We began with an antibody Fv that had no settled way of sitting on its target, eukaryotic translation initiation factor 3 subunit M (eif3m) from Schizosaccharomyces pombe. Every structure and binding outcome here was computed, and none was measured in an experiment.

The target sequence: DDEQSFAFLLEAVKMDNSTADEAVRELVQRAVNSPKYFFFDDIVTLPPVQQLEQSTLQLLGILSGGMTDDYVSWVAENHAHCQHQKFDEDAIARKMKLLTIASLATQAPNNTLSYGDVAKSLKIDENEVELWIIDVIRAGLVEGRMSQLTKTLSIHRSSY

The starting design: VH: EVTLKESGPALVKPTQTLTLTCTFSGFSLSTRGVGVGWIRQPPGKALEWLANIYWNDDKYYNPSLKNRLTISKDTSKNQVVLTMTNMDPVDTATYYCARIYFGSYFDYWGQGTMVTVSS VL: DIQMTQSPSSLSASVGDRVTITCLASQSISSYLAWYQQKPGKAPKLLIYAASSLQSGVPSRFSGSGSGTDYTLTISSLQPEDFATYYCQQSYSTPRTFGGGTKVEIK

In silico complex, binder last:
Amino acid sequence: DDEQSFAFLLEAVKMDNSTADEAVRELVQRAVNSPKYFFFDDIVTLPPVQQLEQSTLQLLGILSGGMTDDYVSWVAENHAHCQHQKFDEDAIARKMKLLTIASLATQAPNNTLSYGDVAKSLKIDENEVELWIIDVIRAGLVEGRMSQLTKTLSIHRSSY
Amino acid sequence: EVTLKESGPALVKPTQTLTLTCTFSGFSLSTRGVGVGWIRQPPGKALEWLANIYWNDDKYYNPSLKNRLTISKDTSKNQVVLTMTNMDPVDTATYYCARIYFGSYFDYWGQGTMVTVSS
Amino acid sequence: DIQMTQSPSSLSASVGDRVTITCLASQSISSYLAWYQQKPGKAPKLLIYAASSLQSGVPSRFSGSGSGTDYTLTISSLQPEDFATYYCQQSYSTPRTFGGGTKVEIK
């Protein structure tokens, strides 16, 4: 039901550039907080979204093409903005880690992504990496096979 | 070992433009997530935040000093530069640069440089 | 702008005393608060970040607590090297703002 109402709202804003400001803000809030929404190019390019606050536009840009460290720097200056807009800082931080792994996977040479590179990019212990990879696979962003022996992810497909 | 050092003129006349340089070592602004900020302290008074710049060239300014401040960086020289226009005697203060790393807090500070604005 | 009110503005204490400094924000800052120590003629030094997290290399006699609008820095057993002015700073909202400072002197 929530997924269906979000999809309806997204399509309504896509089809009508004069959509009311309140509905546009609701779309953005739900998208950034959602654990299941990852494709922010579709949102950031919408004309009524482009009329929102510069801080919101910066966040959407990070979500569409940035890495975890971009978010860390941005949120350090935008805690009050997140509170006012009801952006869930922790949910977004988690989303950024998944998106970062997906970006690394897309760029990985020989379709092989090392656990070390993931740990470095996410600034986490290497022993946590497999849990994050499982999550990125469950999110549908990456298909691949993990090897604890070689500490790598062999990438079969990356959707991001 | 992280160090920062401010440099610039000790005396500036009213209406002139102040240019301060922060030169640092032990870290680089090519490192993702790192930033450098400027803070001032008038003699005997509280600290006042001025501006921050981050590794990805994102910049943030104190709104009360709008249009007077410009912050920039030269990553290859490990330098951050602050420019403040239209100086006034009330701007007399010690000016500090400081590092930001993972979070919203200044974890290493330079020694500060005293700037006096007097006719 | 979020106003940070520190109290007391100054205090005198003896070595070994427990010292408590408070910082009141004009609105909730959700624990986005740091404490700095500044000795005369020197730059501030970060002691506590995120309201209660101790910065590396800071003695364990320093601790921070609080939430919402009310925050406290505690020095459990004052040492001679702790003579300084202490500042709180919020990083919840732009502009970052500092308290007026608390000067700690030996009696």

Numbering runs sequentially along each chain, without an antibody scheme. Binder residues are marked VH or VL.

## Step 1: VH F102W

With VH F102W adopted, the binder was predicted to bind as poorly as before. Neither phenylalanine nor the larger tryptophan at this CDR-H3 position gave a reliable placement, so the start remained the running best.

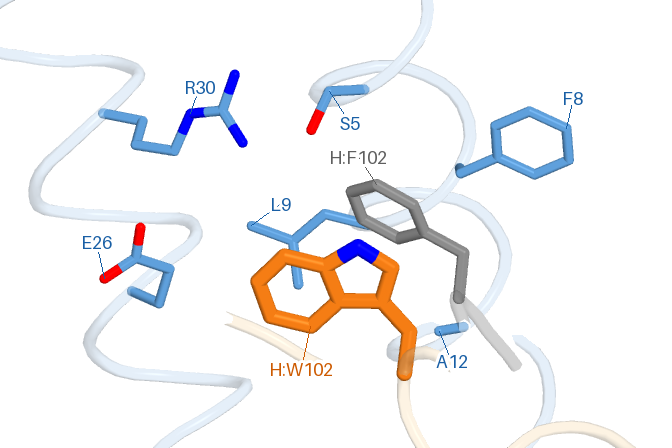
VH F102W near target F8, L9 and E26, with the old binder laid onto the new pose, the old side chain gray, the new one orange and target residues blue. In every panel, a dashed line is a polar contact in that particular model; the text follows the consensus of the predictions, so the two can differ.

## Step 2: VH Y54K/VL Y32T

Versus the running best, VH Y54K/VL Y32T was predicted to be an equally poor binder. Trading aromatic rings in CDR-H2 and CDR-L1 for lysine and threonine left the placement unresolved, and neither mutation was kept.

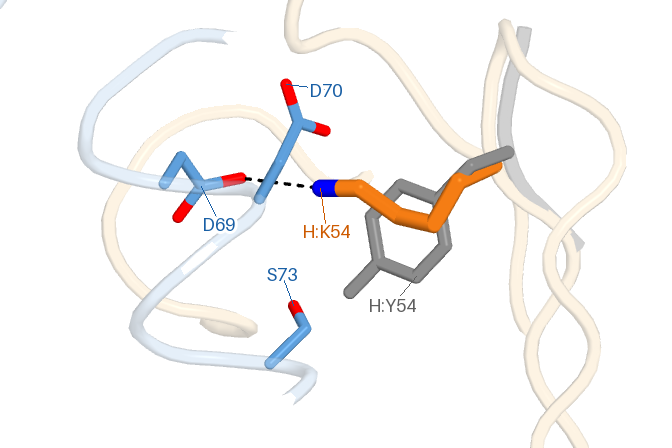
VH Y54K near target D69, D70 and S73, with the old binder laid onto the new pose.

## Step 3: VH D58K/F102Y

The bottom line on VH D58K/F102Y was improved predicted binding. The pair reversed a charge in CDR-H2 and added a hydroxyl in CDR-H3. The placement stayed uncertain, so contacts could neither explain the gain nor assign it to one mutation. This became the running best.

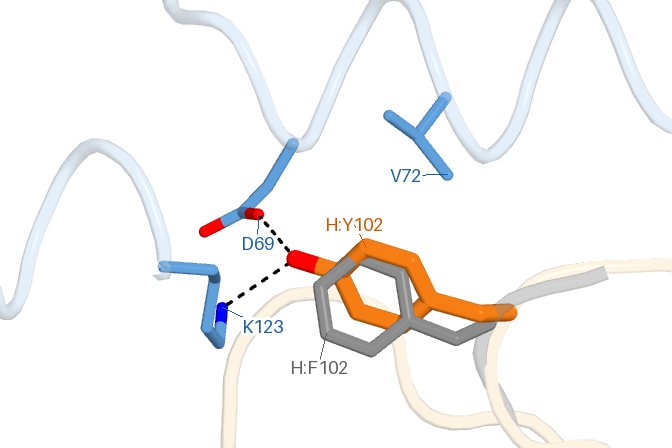
VH F102Y with target D69, V72 and K123.

## Step 4: VH K58D/VL Y92W

Taken as a pair, VH K58D/VL Y92W appeared roughly neutral for predicted binding. It restored the CDR-H2 aspartate and enlarged a CDR-L3 ring, again without a dependable pose. Perhaps the lysine was dispensable, though the tryptophan could have offset its loss. The running best stood.

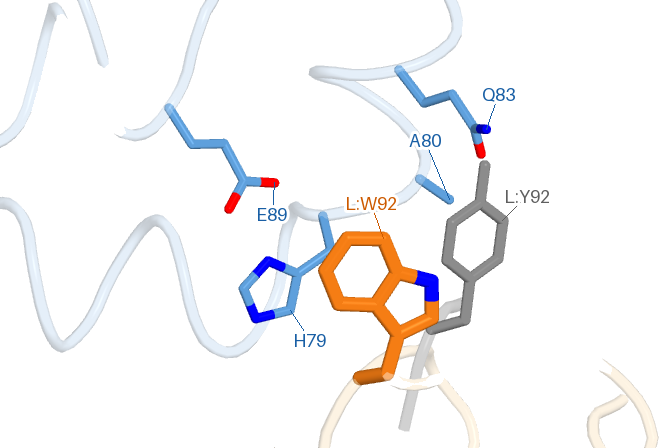
VL Y92W with target H79, A80, Q83 and E89.

## Step 5: VH Y60H/VL Y32T

The effect of VH Y60H/VL Y32T on predicted binding was detrimental. Tyrosines in CDR-H2 and CDR-L1 gave way to smaller polar residues, suggesting that at least one was useful, although there were no trustworthy contacts to compare. Both tyrosines stayed.

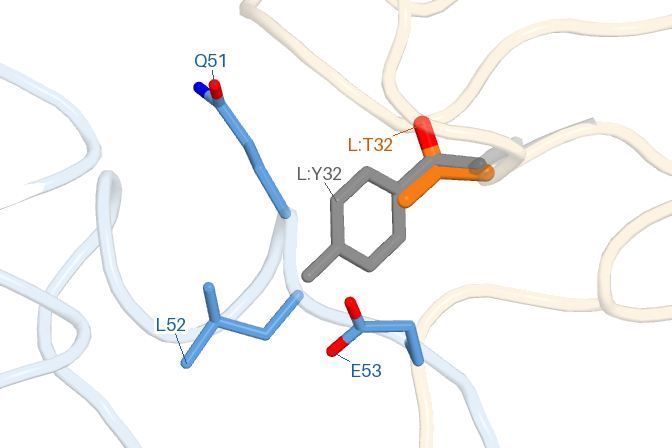
VL Y32T near target Q51, L52 and E53, with the old binder laid onto the new pose.

## Step 6: VL S30R

When VL S30R was introduced into the running best, predicted binding improved greatly. Where the serine design had no clear placement, this one settled, with its CDR-L1 arginine lying against target Q83 and hydrogen bonding to it. The longer side chain plausibly offered reach and contact surface that serine lacked. It joined VH D58K/F102Y in the running best.

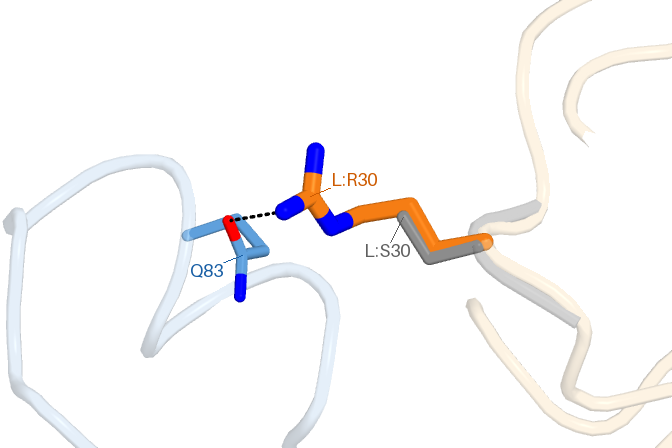
VL S30R with target Q83.

## Step 7: VH K58D/VL R30S/VL S91Y

With VH K58D/VL R30S/VL S91Y in place, the binder was predicted to bind far more loosely. VH K58 had made no consistent contact, but VL R30 had held target Q83, and VL S91 in CDR-L3 had grazed target A76 and H79. Now the defined pose was gone. Losing the arginine, crowding by the new ring, or both could have been responsible, and nothing was kept.

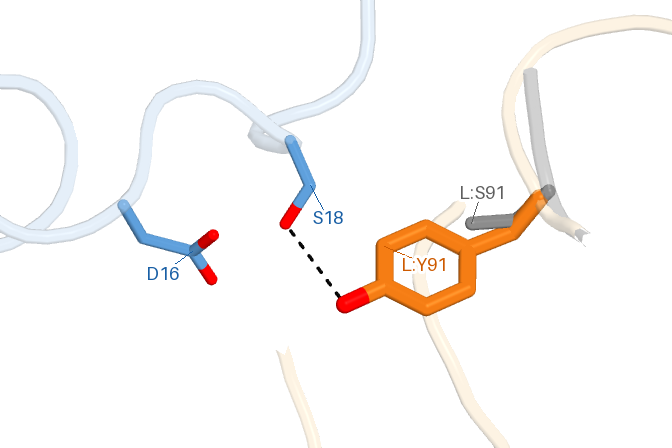
VL S91Y near target D16 and S18, with the old binder laid onto the new pose.

## Step 8: VH K58D/VL R30S/VL S91H

Versus the running best, VH K58D/VL R30S/VL S91H was predicted to be much the weaker binder. Histidine replaced the small serine beside target A76 and H79, and again the placement became uncertain. Space there may have been tight, but the same two reversions clouded that inference. The variant was dropped.

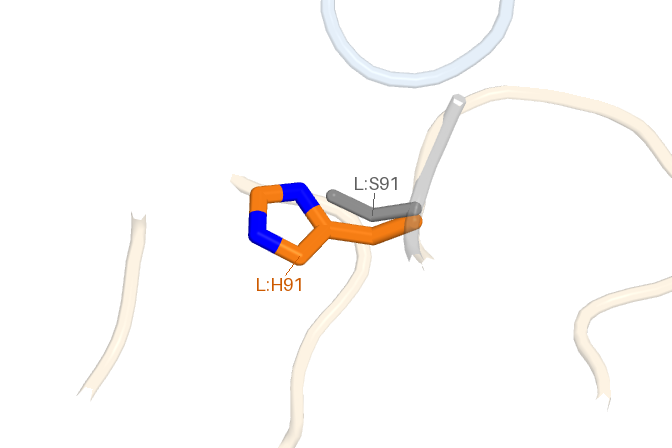
VL S91H, with no target residue close enough to be drawn.

## Step 9: VH K58D/VL R30S/VL A50Y

The bottom line on VH K58D/VL R30S/VL A50Y was predicted binding about unchanged. VL S30 only brushed target Q83, without the hydrogen bond, and neither alanine nor tyrosine at VL 50 in CDR-L2 made a lasting contact. Elsewhere, VH Y102 gained a hydrogen bond to target D69, while VH R32 lost its packing against target M67. The new tyrosine may have compensated indirectly for the missing arginine. The running best did not change.

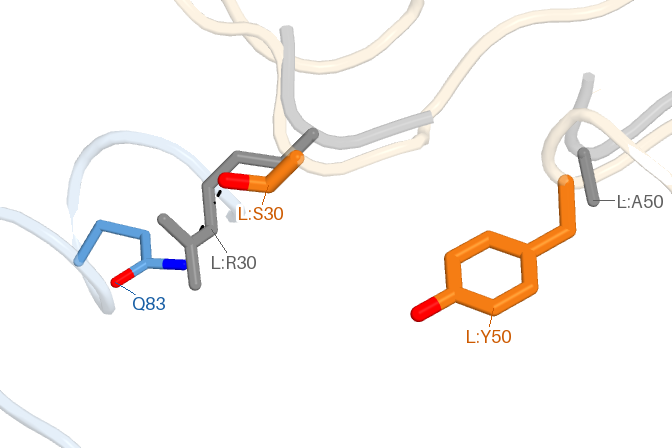
VL R30S and VL A50Y with target Q83.

## Step 10: VH K58D/VL R30S/VL T94L

Taken together, VH K58D/VL R30S/VL T94L appeared to disfavor predicted binding. VL 30 lost its hold on target Q83, while leucine at VL 94 in CDR-L3 merely skimmed target E77, as threonine had. A greasier side chain beside that acid apparently offered little in return, and the variant was set aside.

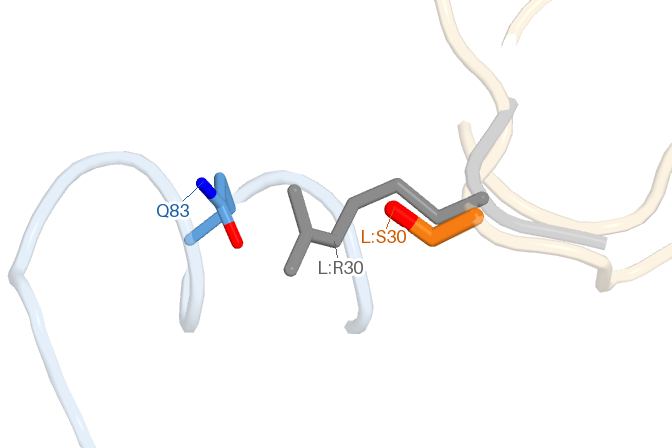
VL R30S with target Q83.

## Step 11: VH K58D/VH S104D/VL R30S

The effect of VH K58D/VH S104D/VL R30S on predicted binding was strongly detrimental. VH S104 in CDR-H3 had lightly touched target A76, and now no reliable pose remained. All three mutations made the binder more negative, which may have suited this acid-rich surface poorly, on top of removing the arginine that held target Q83. None was kept.

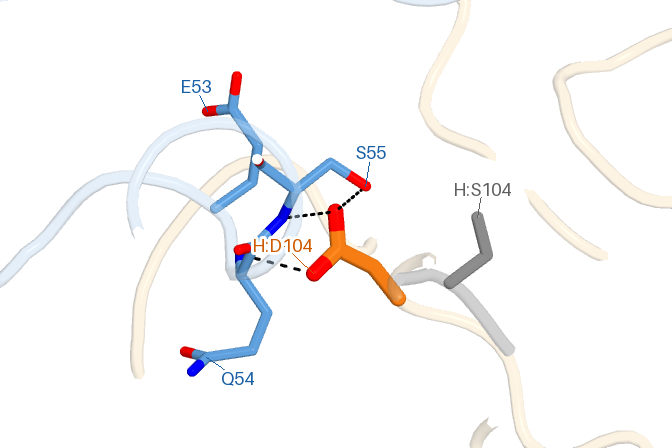
VH S104D near target E53, Q54 and S55, with the old binder laid onto the new pose.

## Step 12: VH K58D/VL R30Y

When VH K58D/VL R30Y was introduced into the running best, predicted binding improved. VH 58 made no consistent contact with either charge. VL Y30 rested against target Q83 without the arginine's hydrogen bond, suggesting that a broad surface against the glutamine mattered more than that bond, though the mutations were not separated. Both were carried forward.

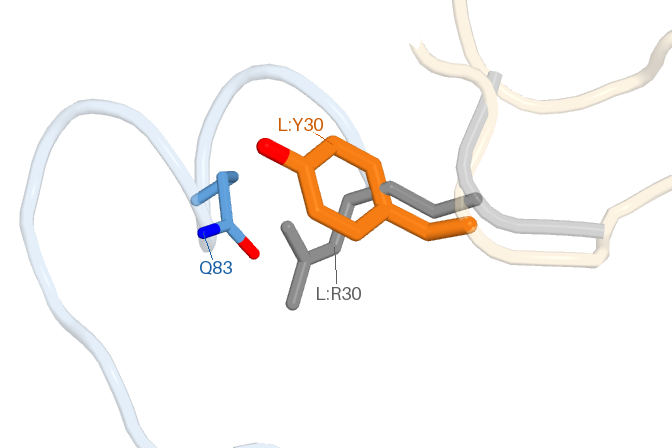
VL R30Y with target Q83.

## Step 13: VH S104T/VL Y30S

With VH S104T/VL Y30S in place, the binder was expected to bind far more loosely. In the running best, VH S104 hydrogen bonded to target H79 and VL Y30 lay against target Q83; the variant had no dependable pose. Threonine kept a hydroxyl, but its extra methyl may have fitted poorly, compounding the loss of the ring. Neither mutation was retained.

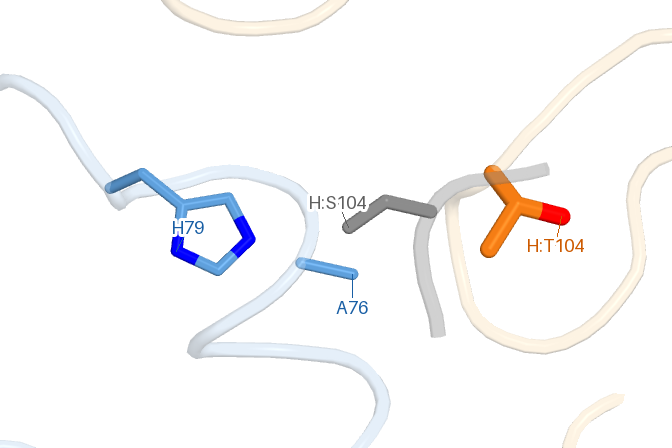
VH S104T with target A76 and H79.

## Step 14: VH Y101G/VL Y30S

Versus the running best, VH Y101G/VL Y30S was predicted to be the weaker binder. Glycine removed a faint CDR-H3 contact with target K123, VL S30 only grazed target Q83, and VH W55 stopped packing against target D69. A more flexible loop may have added to the cost of the lost rings. The running best stood.

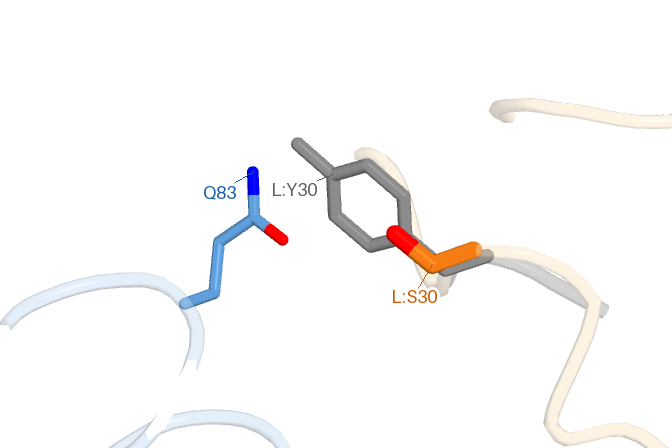
VL Y30S with target Q83.

## What the predictions favored

The overall best came from step 12 and differed from the start only by VH F102Y/VL S30Y. Its predicted binding was far better, with moderate confidence in the interface.

The final design: VH: EVTLKESGPALVKPTQTLTLTCTFSGFSLSTRGVGVGWIRQPPGKALEWLANIYWNDDKYYNPSLKNRLTISKDTSKNQVVLTMTNMDPVDTATYYCARIYYGSYFDYWGQGTMVTVSS VL: DIQMTQSPSSLSASVGDRVTITCLASQSIYSYLAWYQQKPGKAPKLLIYAASSLQSGVPSRFSGSGSGTDYTLTISSLQPEDFATYYCQQSYSTPRTFGGGTKVEIK

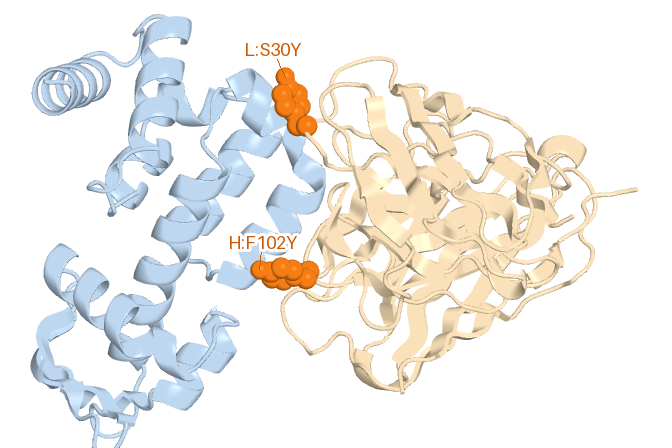
The whole final complex, with the target pale blue, the binder pale orange and the side chains of VH Y102 and VL Y30 as orange spheres.

In this model, the binder covered a mostly helical, acid-rich patch. VH R32 formed salt bridges with target D69 and D70, while VH W55 lay against both and hydrogen bonded to target S73. Target E77 received hydrogen bonds from VH N52 and Y54, packing from VH Y54 and Y60, and a salt bridge from VL R96, which also bonded to the backbone of target A76. VL Y32 hydrogen bonded to target H79 and E89, and VL Y92 covered target H79, A80 and Q83, with a backbone hydrogen bond to A80. Several of these residues were never varied, so their roles rested on the structure alone.

The predictions thus favored arginines and hydrogen-bond donors facing the acids, surrounded by aromatic rings. They favored a large side chain at VL 30, tyrosine or arginine, against target Q83. Less directly, they supported tyrosine at VH 102 against target K123 and serine at VH 104 for target H79. The changes to avoid, all judged in combinations, were rings at VL 91, aspartate or threonine at VH 104, glycine at VH 101, replacing VH Y60 and VL Y32 together, and returning VL 30 to serine, which was tolerated only in the variant carrying VL A50Y.